# A minibinder for the N-terminal part of YpqP

The target was the N-terminal part of YpqP, a capsular polysaccharide biosynthesis enzyme from Bacillus.

Target sequence: MPKQQAVELKPFFHDKTVLVTGGTGSIGSQIVKRLLLLTPKEVIVFSKDDSKQYVMKQKYADEKRLSFVLGDVRDYRRVNQVMKGVDIVFHAAALKQVPTCEDHPFEAIQTNLIGGQNVAEAALLQEVTHVINISTDKTVFLDMNDKTNKKKGLF

Starting binder: EKKLPRFDDKGFDIILTLWSRKNNTIVTVHISNEEEIEEKLKKMSPSAKKLAEFFLEVLEEEE

Backbone model:
């Protein structure tokens, strides 16, 4: 078996157009930074905060592969437009819990947020090959149940 | 050594959900559970595995 799974990220992203929703946020900006160390064709930041985009544009002023699109993932038309020609999507604008829908593959992409549904539907309509959704597990039940104890989970 | 937060205040985990068009399958992984990550990555396509590995490196990067 080749070892490419552990070390061969550069060929995977080479010449790809990568969309990062929430790309000005904490996680999203780190994804962008890491992608630019590789050889993508283009990295597109999609986010709604124009002030954060302005700051990021200044930081990356010489980076010709990086582009910025203002928009909100809750706006399906806008999401669909920005996804045209995109190969890979990192959806980092999801801030809600992703439920345990492992038995429902496509529906798990659609869970929790109107934005996640828009991204999933646009990705299916366009020729996106991969979607990576990043969210947080804000399991309020676990927090309320045991704020002083270790995480026991519901399992 | 800087890491993106897992929101490790006892109530939050980062959840990675991976979809690939070729397989049309979903893998959902809690980042705090390395055994779960390894088990589920073995079942997904090589390309989805590379994406998961890329994201794990993002979480380990110092800023």

All structures and binding outcomes here were computed, and none was checked by experiment.

## The tip of helix 2 and the start of strand 1

Candidate 1. Grafting E1D+E62M onto the starting binder improved its predicted grip on the target. Binder E62, at the end of helix 2, had made no lasting contact, whereas M62 lay against target S26, I27 and Q30 in a shifted pose. Position 1 stayed unengaged. The added nonpolar contact was the likelier cause, although neither swap was tried alone. This candidate became the baseline.

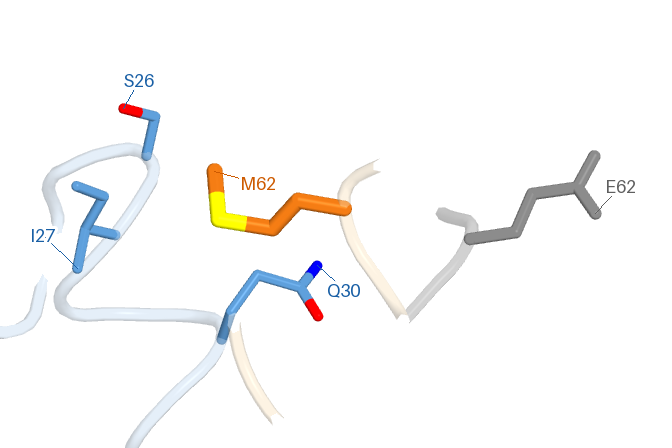
E62M beside target S26, I27 and Q30, with the old binder laid onto the new pose, the old side chain gray, the new one orange and target residues blue. Here and below, any dashes link polar atoms that lie close in one sampled model; the discussion ignores those that don't recur across predictions.

Candidate 2. The P5E+I15V+L16A+E57Q variant was predicted to bind far less strongly than the baseline. Binder V15 kept the backbone hydrogen bond to target S135 but lost isoleucine's packing against T136 and D137. Binder A16 only grazed target N133, and Q57 replaced a salt bridge to target R34 with a hydrogen bond. Position 5 remained free. Trimming the strand and removing a charge could both have hurt, and the swaps were discarded.

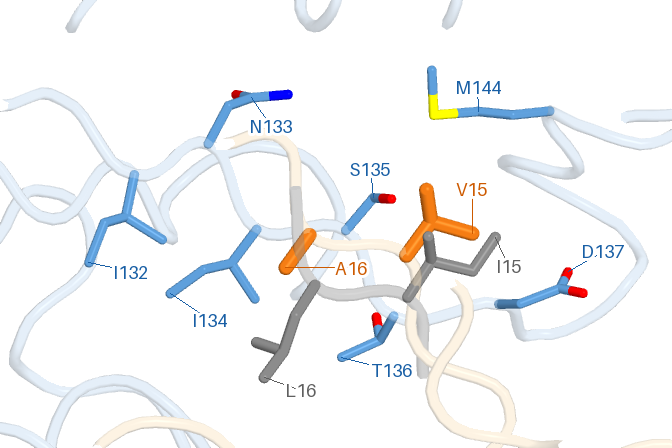
I15V+L16A beside the target stretch from I132 to D137.

## The binding face of helix 2

Candidate 3. The T17V+F54L variant was dropped, with far worse predicted binding. In the baseline, binder T17 paired its backbone with target N133, and F54 filled a largely hydrophobic pocket of target L9, F13, I31, R34, L35, L38 and F90. The candidate could not be placed reliably, so its contacts were unknown. Leucine may have been too small for the pocket, but T17V could not be cleared.

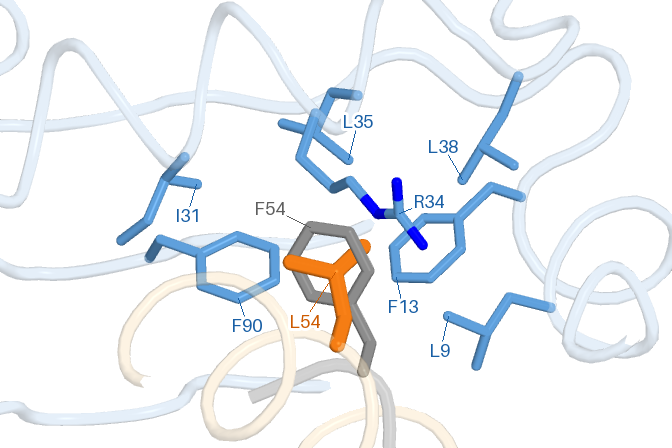
F54L among target L9, F13, I31, R34, L35, L38 and F90.

Candidate 4. Against this target, L51M+F54Y was computed to be unfavorable. Binder M51 kept leucine's contacts with target F12, H130 and I132, and traded F13 for I88 and F90. Binder Y54 hydrogen-bonded to the backbone of target I31 and L35 but no longer packed against I31 or L38. Burying a hydroxyl may have cost more than those bonds repaid, although the methionine's share was unknown. The baseline stood.

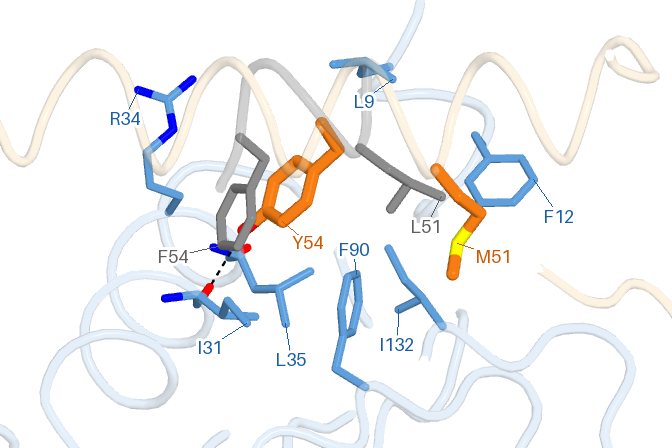
L51M+F54Y with target L9, F12, I31, R34, L35, F90 and I132.

Candidate 5. Set against the baseline, the S20L+M62N variant was predicted to bind much more weakly. Binder S20 had rested on target H130, and M62 on target S26, I27 and Q30. No trustworthy pose emerged after the swaps. Leucine might have crowded a site suited to a small residue, and the short, polar asparagine might have forfeited methionine's packing. Neither was kept.

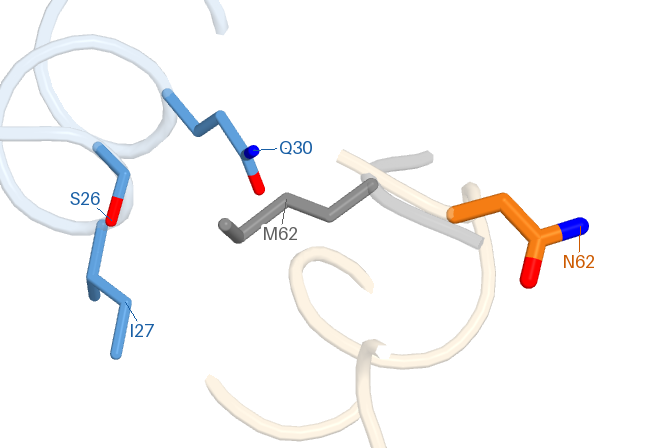
M62N with target S26, I27 and Q30.

Candidate 6. With K50E+F55N in place, the binder underperformed the baseline in the prediction. As the pose moved, binder position 50 went from target L9 to F12. Binder F55 had covered target I27, I31 and I134, whereas N55 touched F90 and I132. A small amide was probably a poor replacement for a ring among isoleucines, though the charge reversal may also have mattered. Both swaps were set aside.

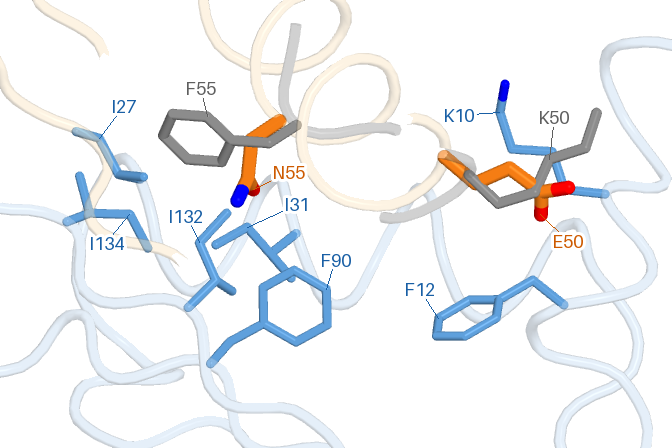
K50E+F55N with target K10, F12, I27, I31, F90, I132 and I134.

Candidate 7. Grafting K3F+K10H+S20E+F54Y onto the baseline loosened its modelled grip. Binder position 3 stayed free, position 10 brushed target N145 instead of K138, and E20 still leaned on target H130. Binder Y54 again exchanged packing against target I31 and L38 for hydrogen bonds to the target backbone. The repeat cast suspicion on tyrosine without isolating it, and nothing was carried forward.

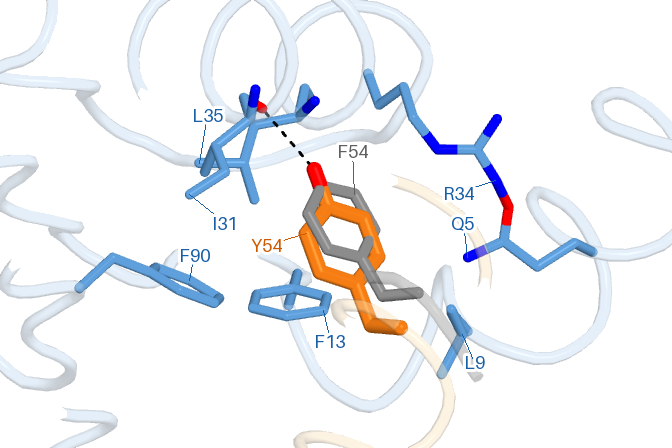
F54Y with target Q5, L9, F13, I31, R34, L35 and F90.

## Strand 1, its flanking loops and the adjacent helix

Candidate 8. The L16M+W19L variant was expected to bind far less strongly. Binder L16 had only skimmed target I132, N133 and I134, but W19 had packed against target L124, H130 and V131 while pairing its backbone with V131. The new pose was too uncertain to read. Loss of the broad indole ring seemed the likelier explanation, and the baseline was retained.

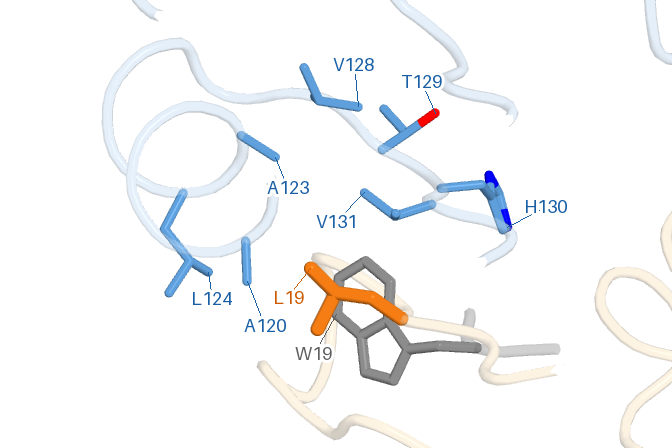
W19L with target A120, A123, L124 and V128 through V131.

Candidate 9. The L4P+F12Y+I15N+L51E variant was discarded, as its predicted binding was far worse. Binder P4 lost a faint contact with target S26, Y12 moved from target K138 to V98, and N15 kept only the backbone bond to target S135. Binder E51 hydrogen-bonded to target H130 but gave up leucine's packing, while binder S47 lost its own bond to H130. A carboxylate in this hydrophobic patch plausibly did much of the damage.

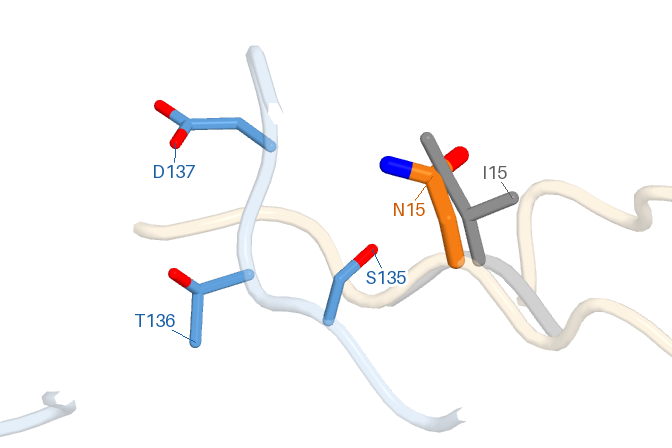
I15N beside target S135, T136 and D137.

Candidate 10. For predicted binding, F12M+L18H+F54Y+E61F was strongly unfavorable. Binder M12 touched target T136 instead of K138. Binder H18 gained a hydrogen bond to target H130 as binder S47 lost its hold there, which suggested competition for that histidine. Binder Y54 retained only target L9, F13 and F90, and F61 still lay against target R34 but could form no salt bridge. No single swap could be blamed, and none was kept.

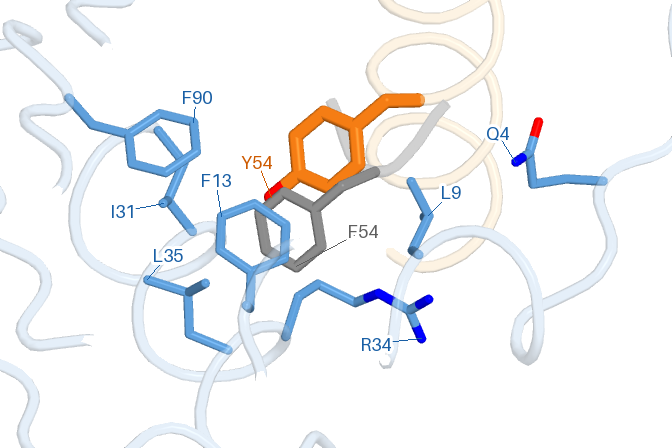
F54Y with target Q4, L9, F13, I31, R34, L35 and F90.

Candidate 11. Compared with the baseline, the R21D+F55M variant bound far more weakly in the model. Binder R21 had hydrogen-bonded to the backbone of target A123, L124, Q126, V128 and T129, whereas D21 held on to nothing. Arginine can donate bonds to the exposed carbonyls at a helix end, which the short, negative aspartate cannot do. Binder M55 kept target I31 and I134 and exchanged I27 for F90, a milder change. The baseline stayed.

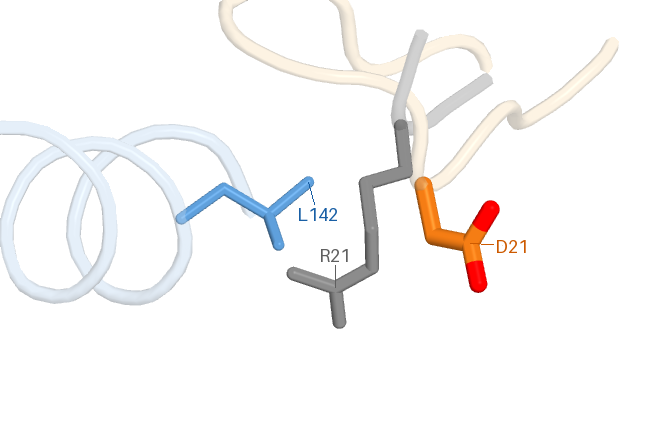
R21D with target L142, the old binder laid onto the new pose.

Candidate 12. With W19Y+S47F in place, the binder was predicted to fall far short of the baseline. Binder Y19 preserved the backbone pairing with target V131 but lost tryptophan's packing. Binder F47 reached target V7, L9 and F12 at the expense of serine's hydrogen bond to H130. In the shifted pose, binder R21 also lost its bonds to target A123 and Q126. Both swaps appeared to disturb the fit around H130, and both were dropped.

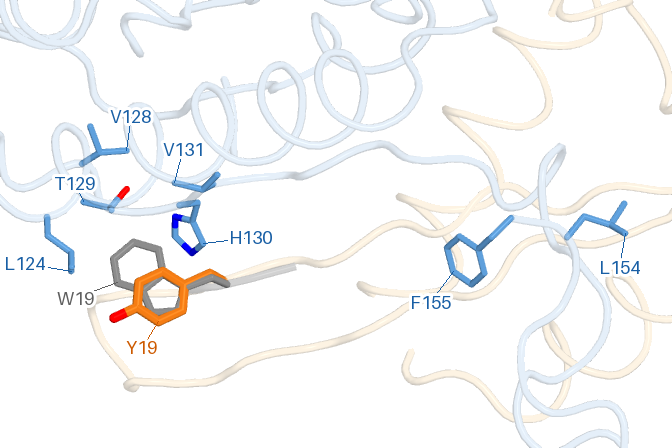
W19Y with target L124, V128 through V131, L154 and F155.

## Strand 2, the loops and the helix 2 core

Candidate 13. Grafting K2E+F12K+I26Q+E53K onto the baseline improved its computed grip. Binder I26 in strand 2 had been unengaged, whereas Q26 hydrogen-bonded to the backbone of target L142 and M144 and rested on D143. Binder E2 stayed free, K12 lost phenylalanine's contact with target K138, and K53 grazed target Q5. The pose shifted, bringing binder W19 against target M144 and into a hydrogen bond with N145. An amide suits exposed loop backbone, so Q26 was a plausible but unproven contributor. All four swaps entered the baseline.

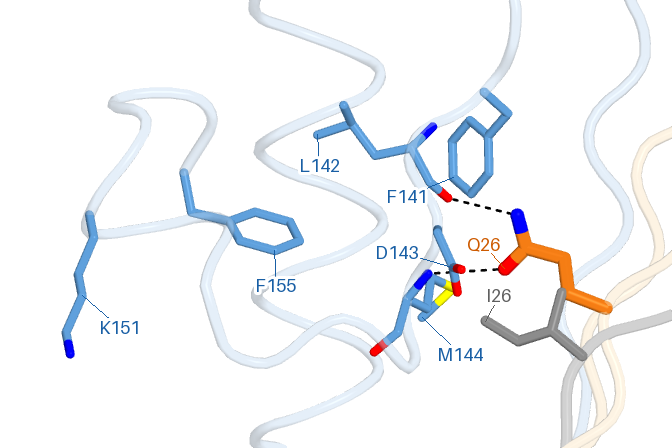
I26Q beside target F141 through M144, K151 and F155.

Candidate 14. The I15Q+R21F variant was predicted to bind far less strongly than the new baseline. Binder Q15 kept the same contacts with target S135 and K138. Binder F21 packed against target A123, L124, V128, T129 and V131 and kept the backbone pairing with T129, but arginine's side-chain hydrogen bonds were gone. Binder W19 and N24 also lost bonds to target N145. Bulk apparently could not replace hydrogen-bond donors at position 21, and the swaps were discarded.

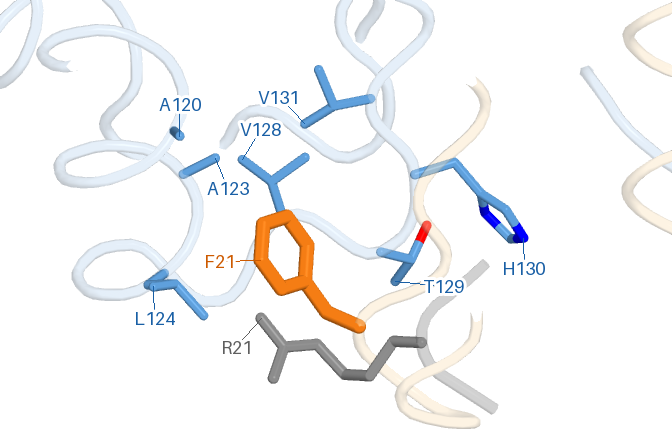
R21F among target A120, A123, L124 and V128 through V131.

Candidate 15. The D13N+F55M variant brought no clear predicted gain or loss. Binder N13, like D13, only brushed the target around S135 and T136. Binder M55 again held target I31 and I134 while trading I27 for F90. Position 55 thus seemed to tolerate another large hydrophobic residue, which pointed to R21D as the main problem in candidate 11. The baseline was unchanged.

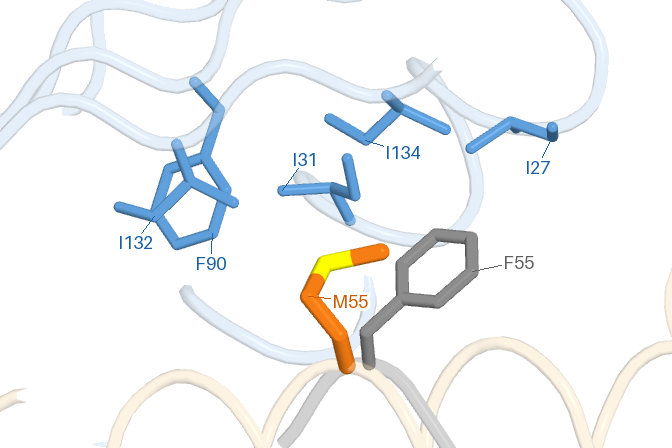
F55M with target I27, I31, F90, I132 and I134.

Candidate 16. Against the target, D13E+I14L+F54Y+E60K was modelled as strongly unfavorable. Binder E13 remained marginal, K60 stayed free, and L14 went from glancing contacts to packing against target I27 and L95. Binder Y54 once more bonded to the backbone of target I31 and L35 while losing packing on I31 and L38. This fitted the earlier tyrosine results, but the contacts did not explain the size of the drop. No swap was kept.

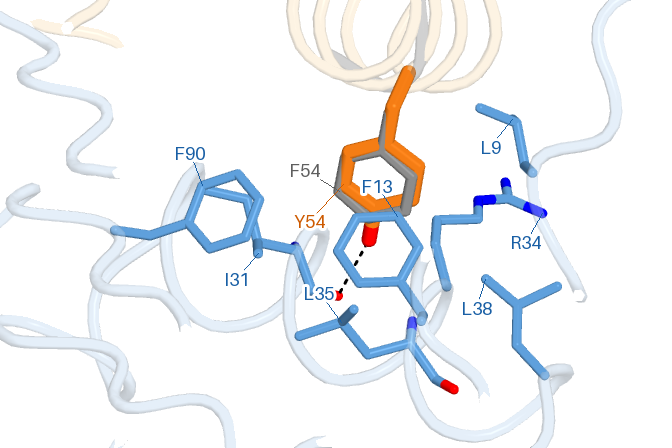
F54Y among target L9, F13, I31, R34, L35, L38 and F90.

Candidate 17. The D13G+T25K variant and the baseline were predicted to bind about equally. Binder G13 still only skimmed the target near T136, consistent with a dispensable side chain. Binder K25 lost threonine's faint contact with target N145. Elsewhere, binder S20 regained target H130, while Q26 lost its bond to target L142. The swaps were not adopted.

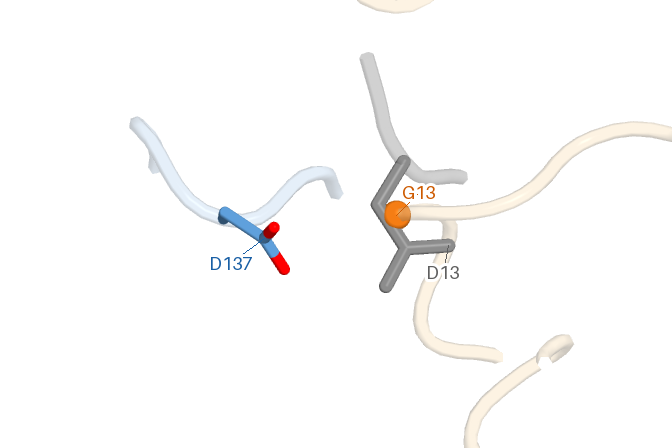
D13G beside target D137.

Candidate 18. With T25K+I37V in place, the binder outperformed the baseline in the prediction. Binder K25 grazed target N145, as T25 had, and position 37 in helix 1 made no steady contact before or after. Binder S20 returned to target H130, while W19 lost its hydrogen bond to target N145. These contacts did not explain the gain. Both swaps were carried forward.

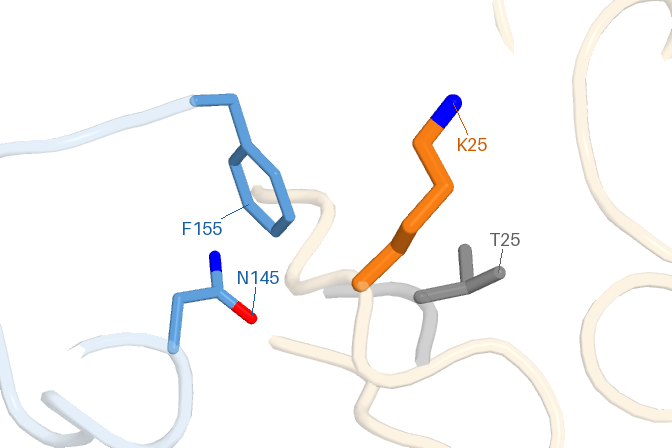
T25K with target N145 and F155.

## The whole interface

Candidate 18 was the best design overall, with a confidently modelled interface and far better predicted binding than the start. It carried E1D+K2E+F12K+T25K+I26Q+I37V+E53K+E62M.

Final binder: DEKLPRFDDKGKDIILTLWSRKNNKQVTVHISNEEEVEEKLKKMSPSAKKLAKFFLEVLEEME

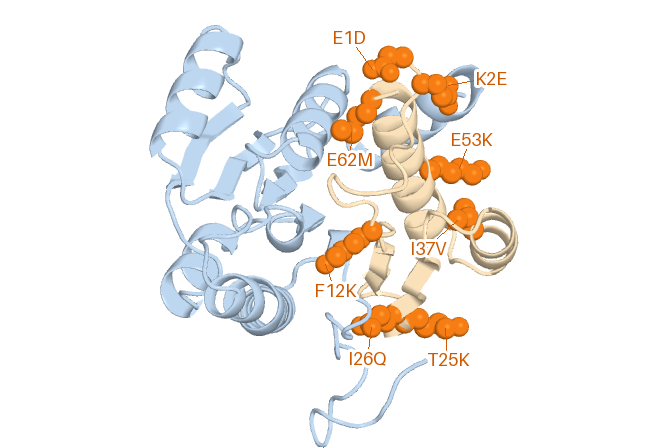
The final complex, with the target pale blue, the binder pale orange and side chains that differ from the start as orange spheres.

The predictions favored a binder strand whose backbone at positions 15, 17 and 19 paired with target S135, N133 and V131. They favored a broad ring at binder W19, over target L124, H130 and V131, and a long hydrogen-bond donor at binder R21, reaching the backbone of target A123, L124 and V128.

On helix 2, they favored a hydrophobic face of binder L51, F54, F55, V58 and M62, with phenylalanine in the pocket by target L9, F13 and F90, and either phenylalanine or methionine at position 55. Around that face, the small, polar binder S47 bonded to target H130, and the acidic E57 and E61 paired with target R34. Binder Q26 was a less certain asset, since its loop bonds were not among the final design's steady contacts.

The changes to avoid, as far as predictions on grouped swaps could show, were charged or polar residues at binder 51 and 55, tyrosine or leucine at 54, smaller side chains at 19, bulk at 47, and loss of the arginine at 21 or of the acids facing target R34.